# Side-chain changes in a minibinder against a DUF559 protein

A tryptophan on a β-strand is the most distinctive residue of this site on the target, a DUF559 domain-containing protein from Pseudomonadota. The site also takes in strand arginines, nearby loops and a helix that mixes glutamates with aliphatic side chains. The binder is an 89-residue minibinder. All structures and binding changes described here are computed predictions, not experimental observations.

Target sequence: MRLRENAKRLRSNMTDAEARIWYYLRGHRFMGLKFRRQKPVGPYIVDFVCLERFLVIELDGGQHQEQAERDRTRDRYLQARGFRVLRFWNHEVLGETEAVLEAIRLAVSPLP

Starting binder: MRRRRLSPARRRRLRRLLRRAARGFARGFLRYARRNGIDDAEFEEAVEPIAADVTREEVRALYRVVSSSRDPRLRRYFLIFLRVWLRAQ

Predicted structure:
């Protein structure tokens, strides 16, 4: 088996929700902004980040209480570094795609 | 008897009144819904009659309220509102 095929599968190993959002964010498609996927920020790898706007986007699959505590710690770390964290359930991304995209637009837009 | 028609001037006035009510309604209703646990269908039904008259600037004001809260239920109500609002645009 070639390493390229294995690497391609790893790169394409996104949930349906991640693939849905990335389609709209990639390639500067979203308001001309650069979004990165699976980016390290300190000790964490975030699902999506726009460094220009200090926005992290996290998608959740309906985790248990233990994961909620880890998410709070992760969020506090990111917020201490100036990031705003938007968190969506996977079913919200898939069932409410346009609303999720509008919430992201609102989050990256200047407030004045 | 058929449906009554509003004059253009009265229609504009009604829209302004509904817009003011929508801002106050949306802020108050989002807090009320969070506190009382109103289900998604009830919330959608309450938003539907006013959605078309909420401006983008008013939606941005609602987002500021929601984004300052860490309550996941407030985010959920806002996403339902956005869906209804986008449909009405």
């Amino acid at each position: 088996m070639r390493l390229r095929e294995n690497a391609k599968r790893l790169r394409s190993n996104m949930t349906d929700a991640e693939a849905r959002i990335w389609y709209y964010l990639r390639g500067h498609r979203f308001m001309g902004l650069k979004f990165r996927r699976q980016k390290p920020v300190g000790p964490y790898i975030v699902d999506f980040v726009c460094l220009e706007r200090f926005l992290v986007i996290e998608l959740d699959g309906g985790q248990h209480q233990e994961q909620a505590e880890r998410d709070r710690t992760r969020d506090r770390y990111l917020q201490a570094r100036g990031f705003r964290v938007l968190r969506f359930w996977n079913h919200e991304v898939l069932g409410e795609t346009e609303a999720v995209l509008e919430a992201i637009r609102l989050a990256v837009s200047p407030l004045p | 008897m058929r449906r009554r028609r509003l004059s253009p001037a009265r229609r504009r006035r009604l829209r302004r009144l509904l817009r003011r009510a929508a801002r106050g309604f949306a802020r108050g209703f989002l807090r009320y819904a969070r506190r009382n646990g109103i289900d998604d269908a009830e919330f959608e039904e309450a938003v539907e009659p006013i959605a078309a008259d909420v401006t983008r600037e008013e939606v941005r004001a609602l987002y500021r309220v929601v984004s300052s809260s860490r309550d996941p239920r407030l985010r959920r109500y806002f996403l339902i509102f956005l869906r209804v609002w986008l449909r009405a645009q």

Each step makes one change to the baseline, which is the best binder so far.

## Step 1: Tyr63→Trp

Is binding up, down or flat after Tyr63→Trp?

Down, by prediction, so the baseline stays. Tyr63, on binder helix 4, rests against target Leu106 and Ala107. With tryptophan, the binder cannot be placed reliably on the target. The double ring may fit this spot poorly, though there are no dependable contacts to confirm that.

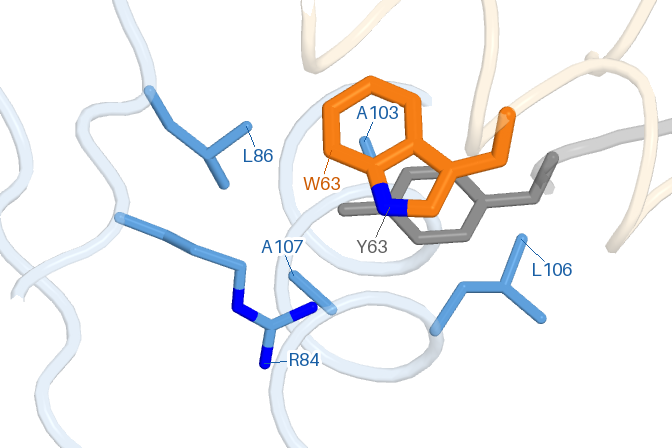
Tyr63→Trp, with the old side chain in gray, the new one in orange, and target Arg84, Leu86, Ala103, Leu106 and Ala107 in blue. Dashes in these pictures mark polar contacts in a single prediction; the text follows the consensus of the predictions, so the two can differ.

## Step 2: Arg56→Lys

How would you characterise the effect of Arg56→Lys?

Unfavourable: predicted binding suffers, and arginine is kept. Arg56, on binder helix 4, forms a salt bridge with target Glu102. Lysine preserves the charge, yet leaves the binding geometry uncertain. Arginine's longer reach or broad guanidinium group may therefore matter.

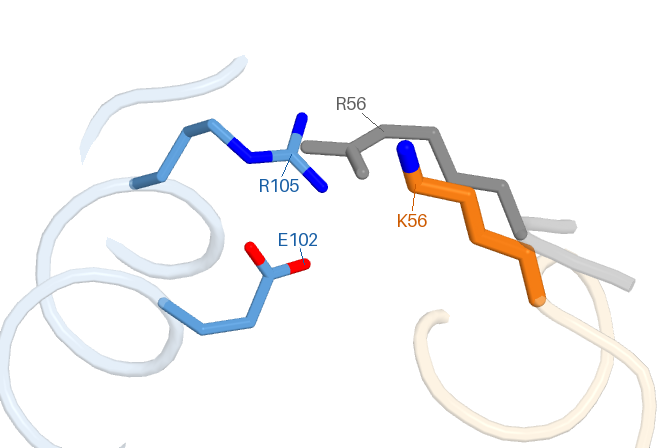
Arg56→Lys, with target Glu102 and Arg105.

## Step 3: Arg70→Met

Would you regret ordering Arg70→Met?

Not really; predicted binding is about the same, and the baseline stands. Arg70, in a binder loop, pairs with target Asp75, whereas methionine finds no lasting partner. Binder Arg76 meanwhile gains a salt bridge to target Glu96. Either that compensates, or the original pair contributes little.

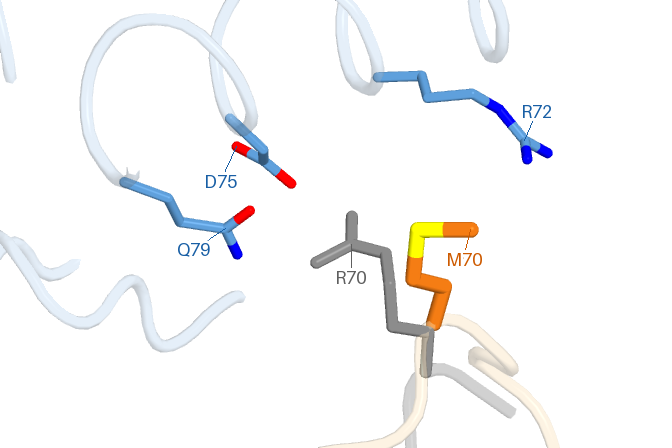
Arg70→Met, with target Arg72, Asp75 and Gln79.

## Step 4: Leu79→Trp

Does binding go up, go down or stay flat with Leu79→Trp?

Down, in the model, so leucine stays. From binder helix 5, Leu79 nestles among target Phe88, Glu92, Ala99 and Val100, a largely nonpolar patch between strand and helices. The tryptophan variant has no well-defined placement, suggesting that the patch cannot accommodate so large a ring.

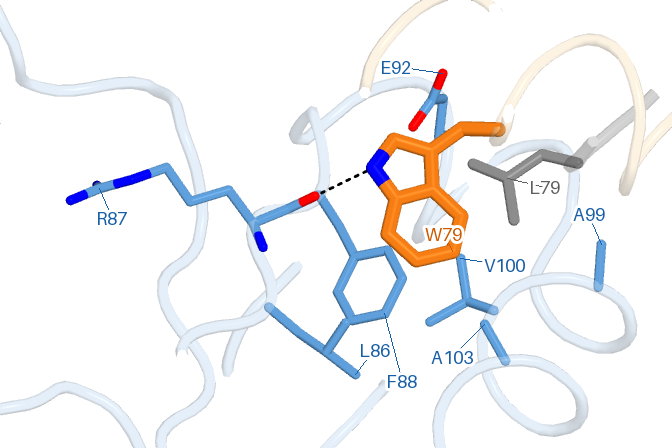
Leu79→Trp, with target residues including Phe88, Glu92, Ala99 and Val100.

## Step 5: Leu79→Arg

What effect does Leu79→Arg have on binding?

A very unfavourable one: predicted binding falls sharply, and the change is dropped. Although target Glu92 offers an opposite charge, no credible complex emerges. The likely cost is forcing a long, charged side chain against target Phe88, Ala99 and Val100, which cannot replace the water it gives up.

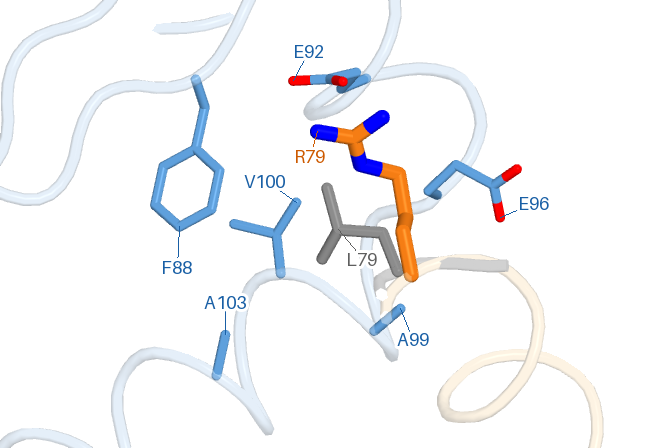
Leu79→Arg laid onto the baseline's pose, with target residues including Phe88, Glu92, Glu96 and Val100.

## Step 6: Val59→Thr

Is Val59→Thr an order you would regret?

Not really; binding is expected to be roughly unchanged, and valine remains. On binder helix 4, both valine and the similarly shaped threonine only graze target Leu106, which may be why the hydroxyl is tolerated. Binder Trp85 gains contact with target Glu102, without evident benefit.

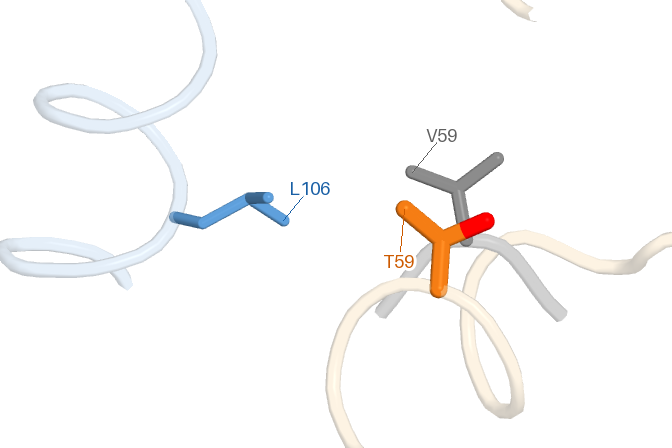
Val59→Thr, with target Leu106.

## Step 7: Arg75→Gln

Up, down or flat: where does Arg75→Gln leave binding?

Flat, as computed, so the baseline holds. Arg75, on binder helix 5, lies against target Arg87, hydrogen-bonds to its backbone and forms a salt bridge with target Glu92. Glutamine keeps the backbone bond and hydrogen-bonds to Glu92, so hydrogen bonding seems to matter more here than charge. Elsewhere, binder Phe78 and Arg83 stop packing against target Leu106 and Glu96, respectively.

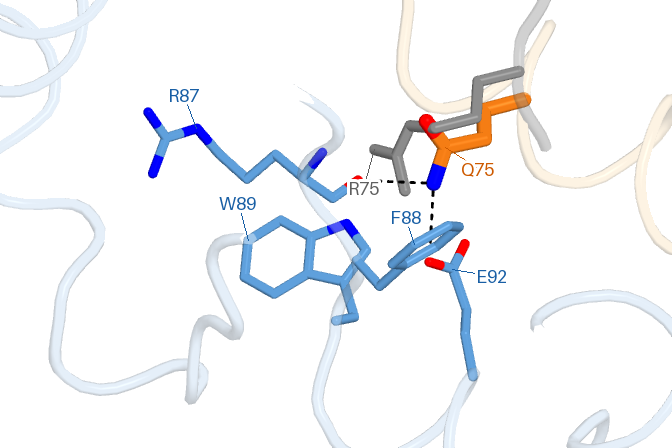
Arg75→Gln, with target Arg87, Phe88, Trp89 and Glu92.

## Step 8: Leu79→Phe

How would you describe the effect of Leu79→Phe?

Unfavourable: modelled binding weakens, and leucine is retained. Phenylalanine is also hydrophobic, but leucine's seat against target Phe88, Glu92, Ala99 and Val100 gives way to an uncertain arrangement. Taken with tryptophan, this suggests that size and shape count as well as hydrophobicity.

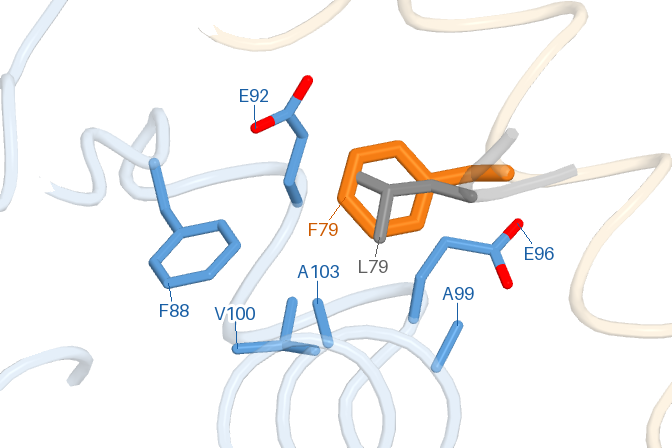
Leu79→Phe, with target residues including Phe88, Glu92, Ala99 and Val100.

## Step 9: Leu86→Asn

Would ordering the binder change Leu86→Asn bring regret?

Probably; predicted binding gets far worse, and the change is discarded. Binder Leu86, on helix 5, lies against target Glu98 and Glu102. Glutamates have nonpolar methylene groups behind their charged tips, and leucine plausibly covers these better than polar asparagine can. The variant yields no trustworthy structure in which to check this.

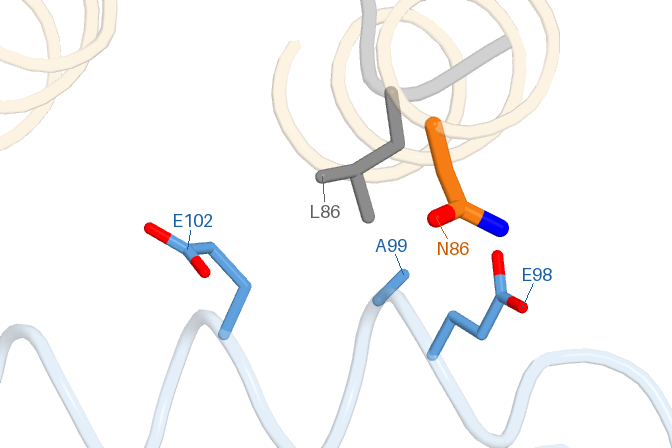
Binder Leu86→Asn laid onto the baseline's pose, with target Glu98, Ala99 and Glu102.

## Step 10: Arg70→Val

Does Arg70→Val send binding up or down, or leave it flat?

Flat, by prediction, and the baseline is unchanged. Valine loses the binder loop's salt bridge to target Asp75 and makes no persistent contact. This time no replacement appears elsewhere, strengthening the inference that the bridge is dispensable.

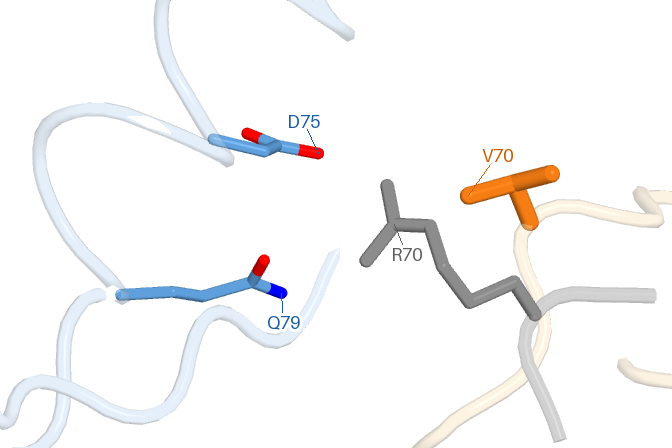
Arg70→Val, with target Asp75 and Gln79.

## Step 11: Tyr63→Phe

How does Tyr63→Phe affect binding?

Very favourably: predicted binding improves greatly, and this design becomes the baseline. Phenylalanine keeps tyrosine's contacts with target Leu106 and Ala107 and adds target Leu86 and Ala103, spanning strand and helix. Removing the hydroxyl probably lets the ring settle further into this nonpolar groove. Binder Pro72 also meets target Trp89, while binder Phe78 loses contact with target Leu106.

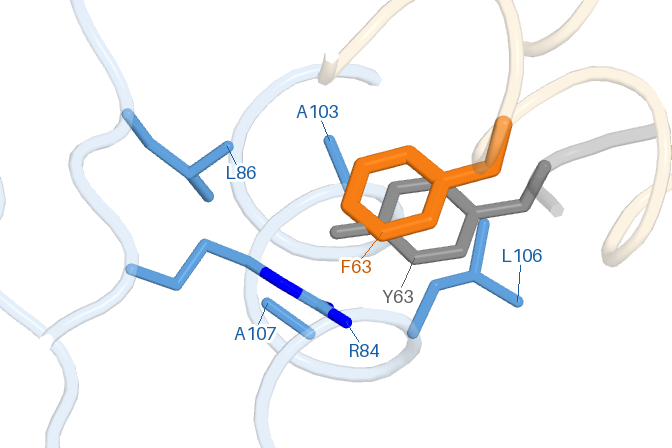
Tyr63→Phe, with target Arg84, Leu86, Ala103, Leu106 and Ala107.

## Step 12: Leu79→Asn

Would you be sorry to have ordered Leu79→Asn?

Probably; computed binding is far worse, so the Phe63 baseline keeps its leucine. Asparagine is close to leucine in size, yet the binder's position becomes unclear. Its amide is presumably a poor match for target Phe88, Ala99 and Val100, so suitable size alone appears insufficient.

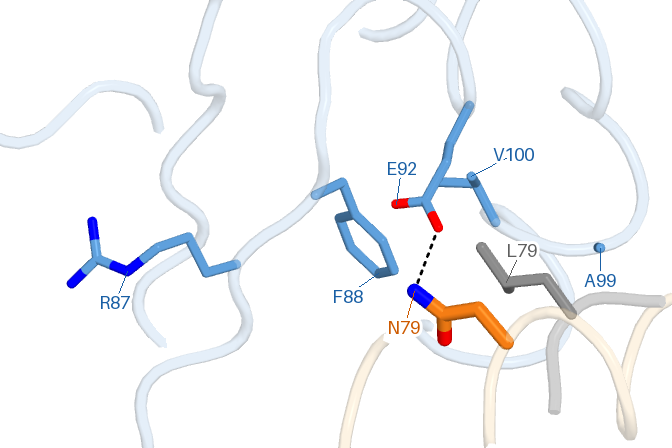
Leu79→Asn, with target Arg87, Phe88, Glu92, Ala99 and Val100.

## Step 13: Ser67→Ile

After Ser67→Ile, is binding up, down or flat?

Flat, in the model, and serine stays. Ser67, on binder helix 4, just brushes target Leu86. Isoleucine packs against both that residue and target Arg84, while binder Arg70 loses its packing against target Arg72. The contacts do not make clear why the added nonpolar surface brings no gain.

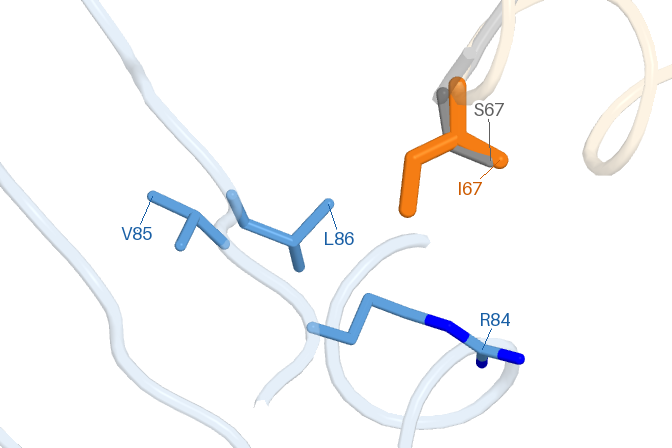
Ser67→Ile, with target Arg84, Val85 and Leu86.

## Step 14: Arg64→Glu

How would you characterise the effect of Arg64→Glu?

Favourable: predicted binding improves, and Glu64 joins Phe63 in the baseline. Before the change, Arg64 on binder helix 4 makes only glancing contact with target Leu111. Glutamate instead forms a salt bridge with target Arg84, which now also lies against binder Phe63. The gain plausibly comes from giving that arginine an opposite charge and holding it beside the ring.

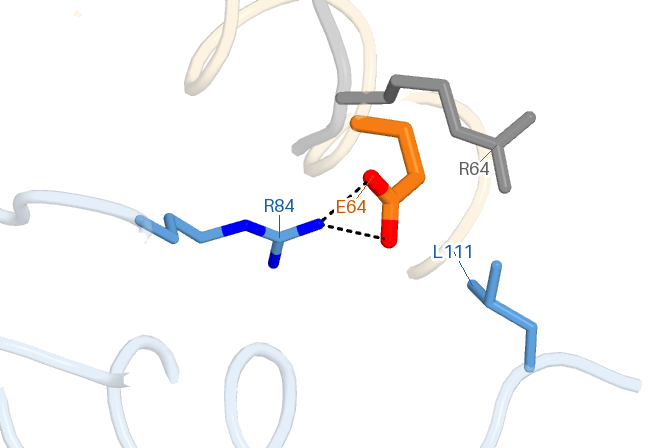
Arg64→Glu, with target Arg84 and Leu111.

## Step 15: Phe63→Tyr

With Glu64 in the binder, would you regret ordering Phe63→Tyr?

Probably; predicted binding is much worse, and phenylalanine stays. Tyrosine hydrogen-bonds to target Arg84 and still touches Leu106 and Ala107, but no longer packs against target Arg84, Leu86 or Ala103. The new hydrogen bond apparently cannot repay the lost packing.

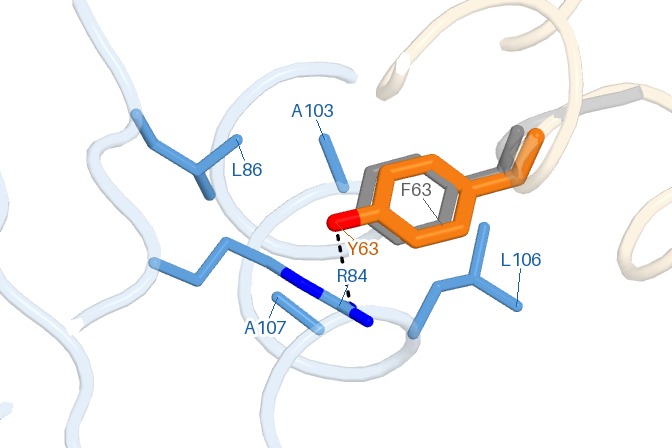
Phe63→Tyr, with target Arg84, Leu86, Ala103, Leu106 and Ala107.

## Step 16: Arg70→Gly

What is the effect of Arg70→Gly on binding?

Neutral: modelled binding is essentially unaltered, and the baseline stands. In this baseline, binder Arg70 rests against target Arg72, bringing like charges together. Glycine makes no stable contact, so lost packing and relieved repulsion may cancel. More simply, given methionine and valine, this loop side chain may contribute little.

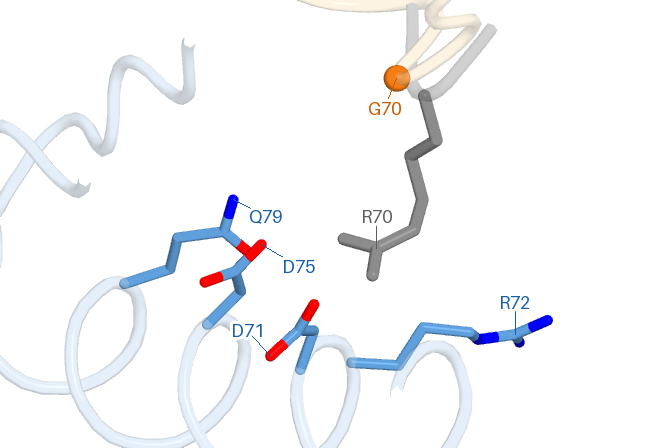
Arg70→Gly, with target Asp71, Arg72, Asp75 and Gln79.

## Step 17: Leu79→Asn

Is binding up, down or flat when Leu79→Asn is made alongside binder Phe63 and Glu64?

Far down, by prediction, so leucine remains. As in step 12, its contacts with target Phe88, Glu92, Ala99 and Val100 give way to an unresolved complex. The added salt bridge from binder helix 4 seems unable to offset a polar residue here on helix 5.

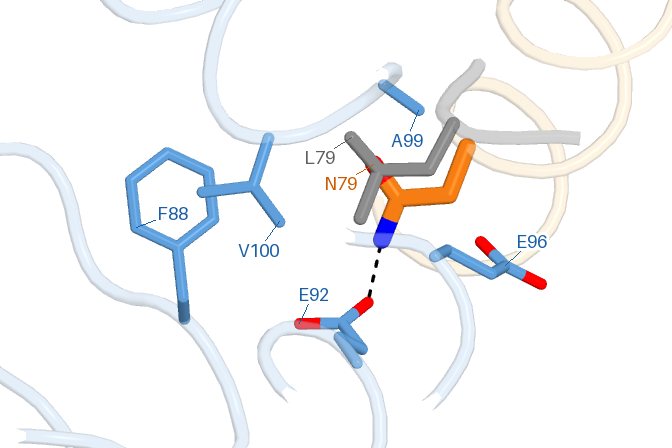
Leu79→Asn, with target Phe88, Glu92, Glu96, Ala99 and Val100.

## Step 18: Phe63→Arg

Is Phe63→Arg a change you would regret ordering?

Probably; binding is expected to be far worse, and the change is set aside. No dependable bound arrangement is found. Arginine would presumably put a charge among target Leu86, Ala103, Leu106 and Ala107, where the ring sits, and could also repel target Arg84.

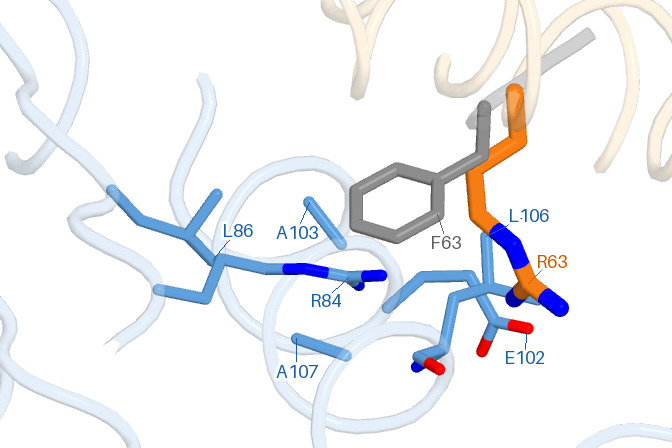
Phe63→Arg laid onto the baseline's pose, with target Arg84, Leu86, Glu102, Ala103, Leu106 and Ala107.

## Step 19: Phe63→Met

Up, down or flat: what does Phe63→Met do to binding?

Steeply down, as computed, so phenylalanine is kept. Methionine still reaches Ala103, Leu106 and Ala107 on the target helix but loses Arg84 and Leu86 on the strand. A new contact between binder Arg56 and target Leu106 does not make up the difference. A slender, flexible chain seems unable to fill the groove as a phenyl ring does.

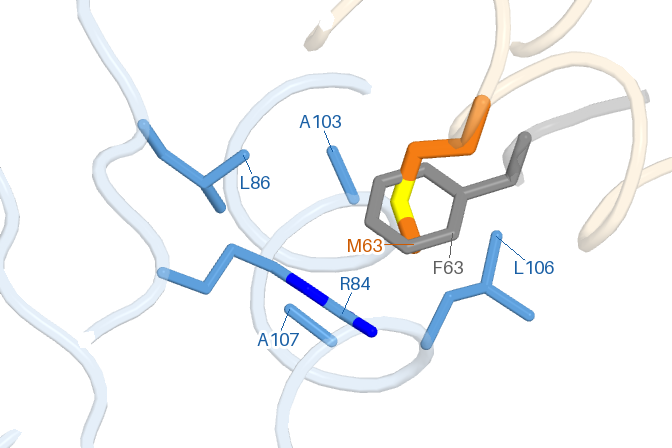
Phe63→Met, with target Arg84, Leu86, Ala103, Leu106 and Ala107.

## The resulting design

The best design carries Tyr63→Phe and Arg64→Glu, and is predicted to bind far better than the starting binder, with a confidently modelled interface.

Final binder: MRRRRLSPARRRRLRRLLRRAARGFARGFLRYARRNGIDDAEFEEAVEPIAADVTREEVRALFEVVSSSRDPRLRRYFLIFLRVWLRAQ

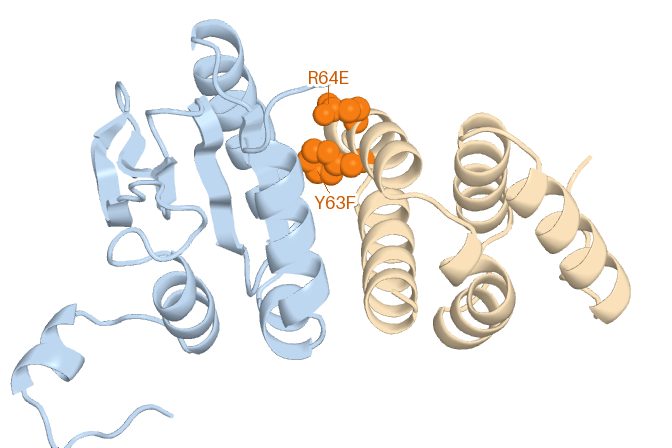
The whole final complex, with the target in pale blue, the binder in pale orange, and the side chains from Tyr63→Phe and Arg64→Glu as orange spheres.

## What this target wants from a binder

The predictions favour closely fitted nonpolar side chains on binder helices 4 and 5. Position 63 does best with phenylalanine, which spans the groove from target Arg84 and Leu86 to Ala103, Leu106 and Ala107. Position 79 prefers leucine against target Phe88, Ala99 and Val100. At binder position 86, leucine beside target Glu98 and Glu102 far outperforms asparagine, the only alternative tried.

Around these, the predictions favour complementary charges: glutamate at binder position 64 for target Arg84, and arginine at 56 for target Glu102. At binder position 75, either arginine or glutamine can engage target Glu92 and the backbone of target Arg87. The changes tried at binder positions 59, 67 and 70 make little difference.

To preserve predicted binding, avoid tyrosine, tryptophan, methionine or arginine at 63; bulky aromatic, polar or charged residues at 79; asparagine at 86; and lysine at 56.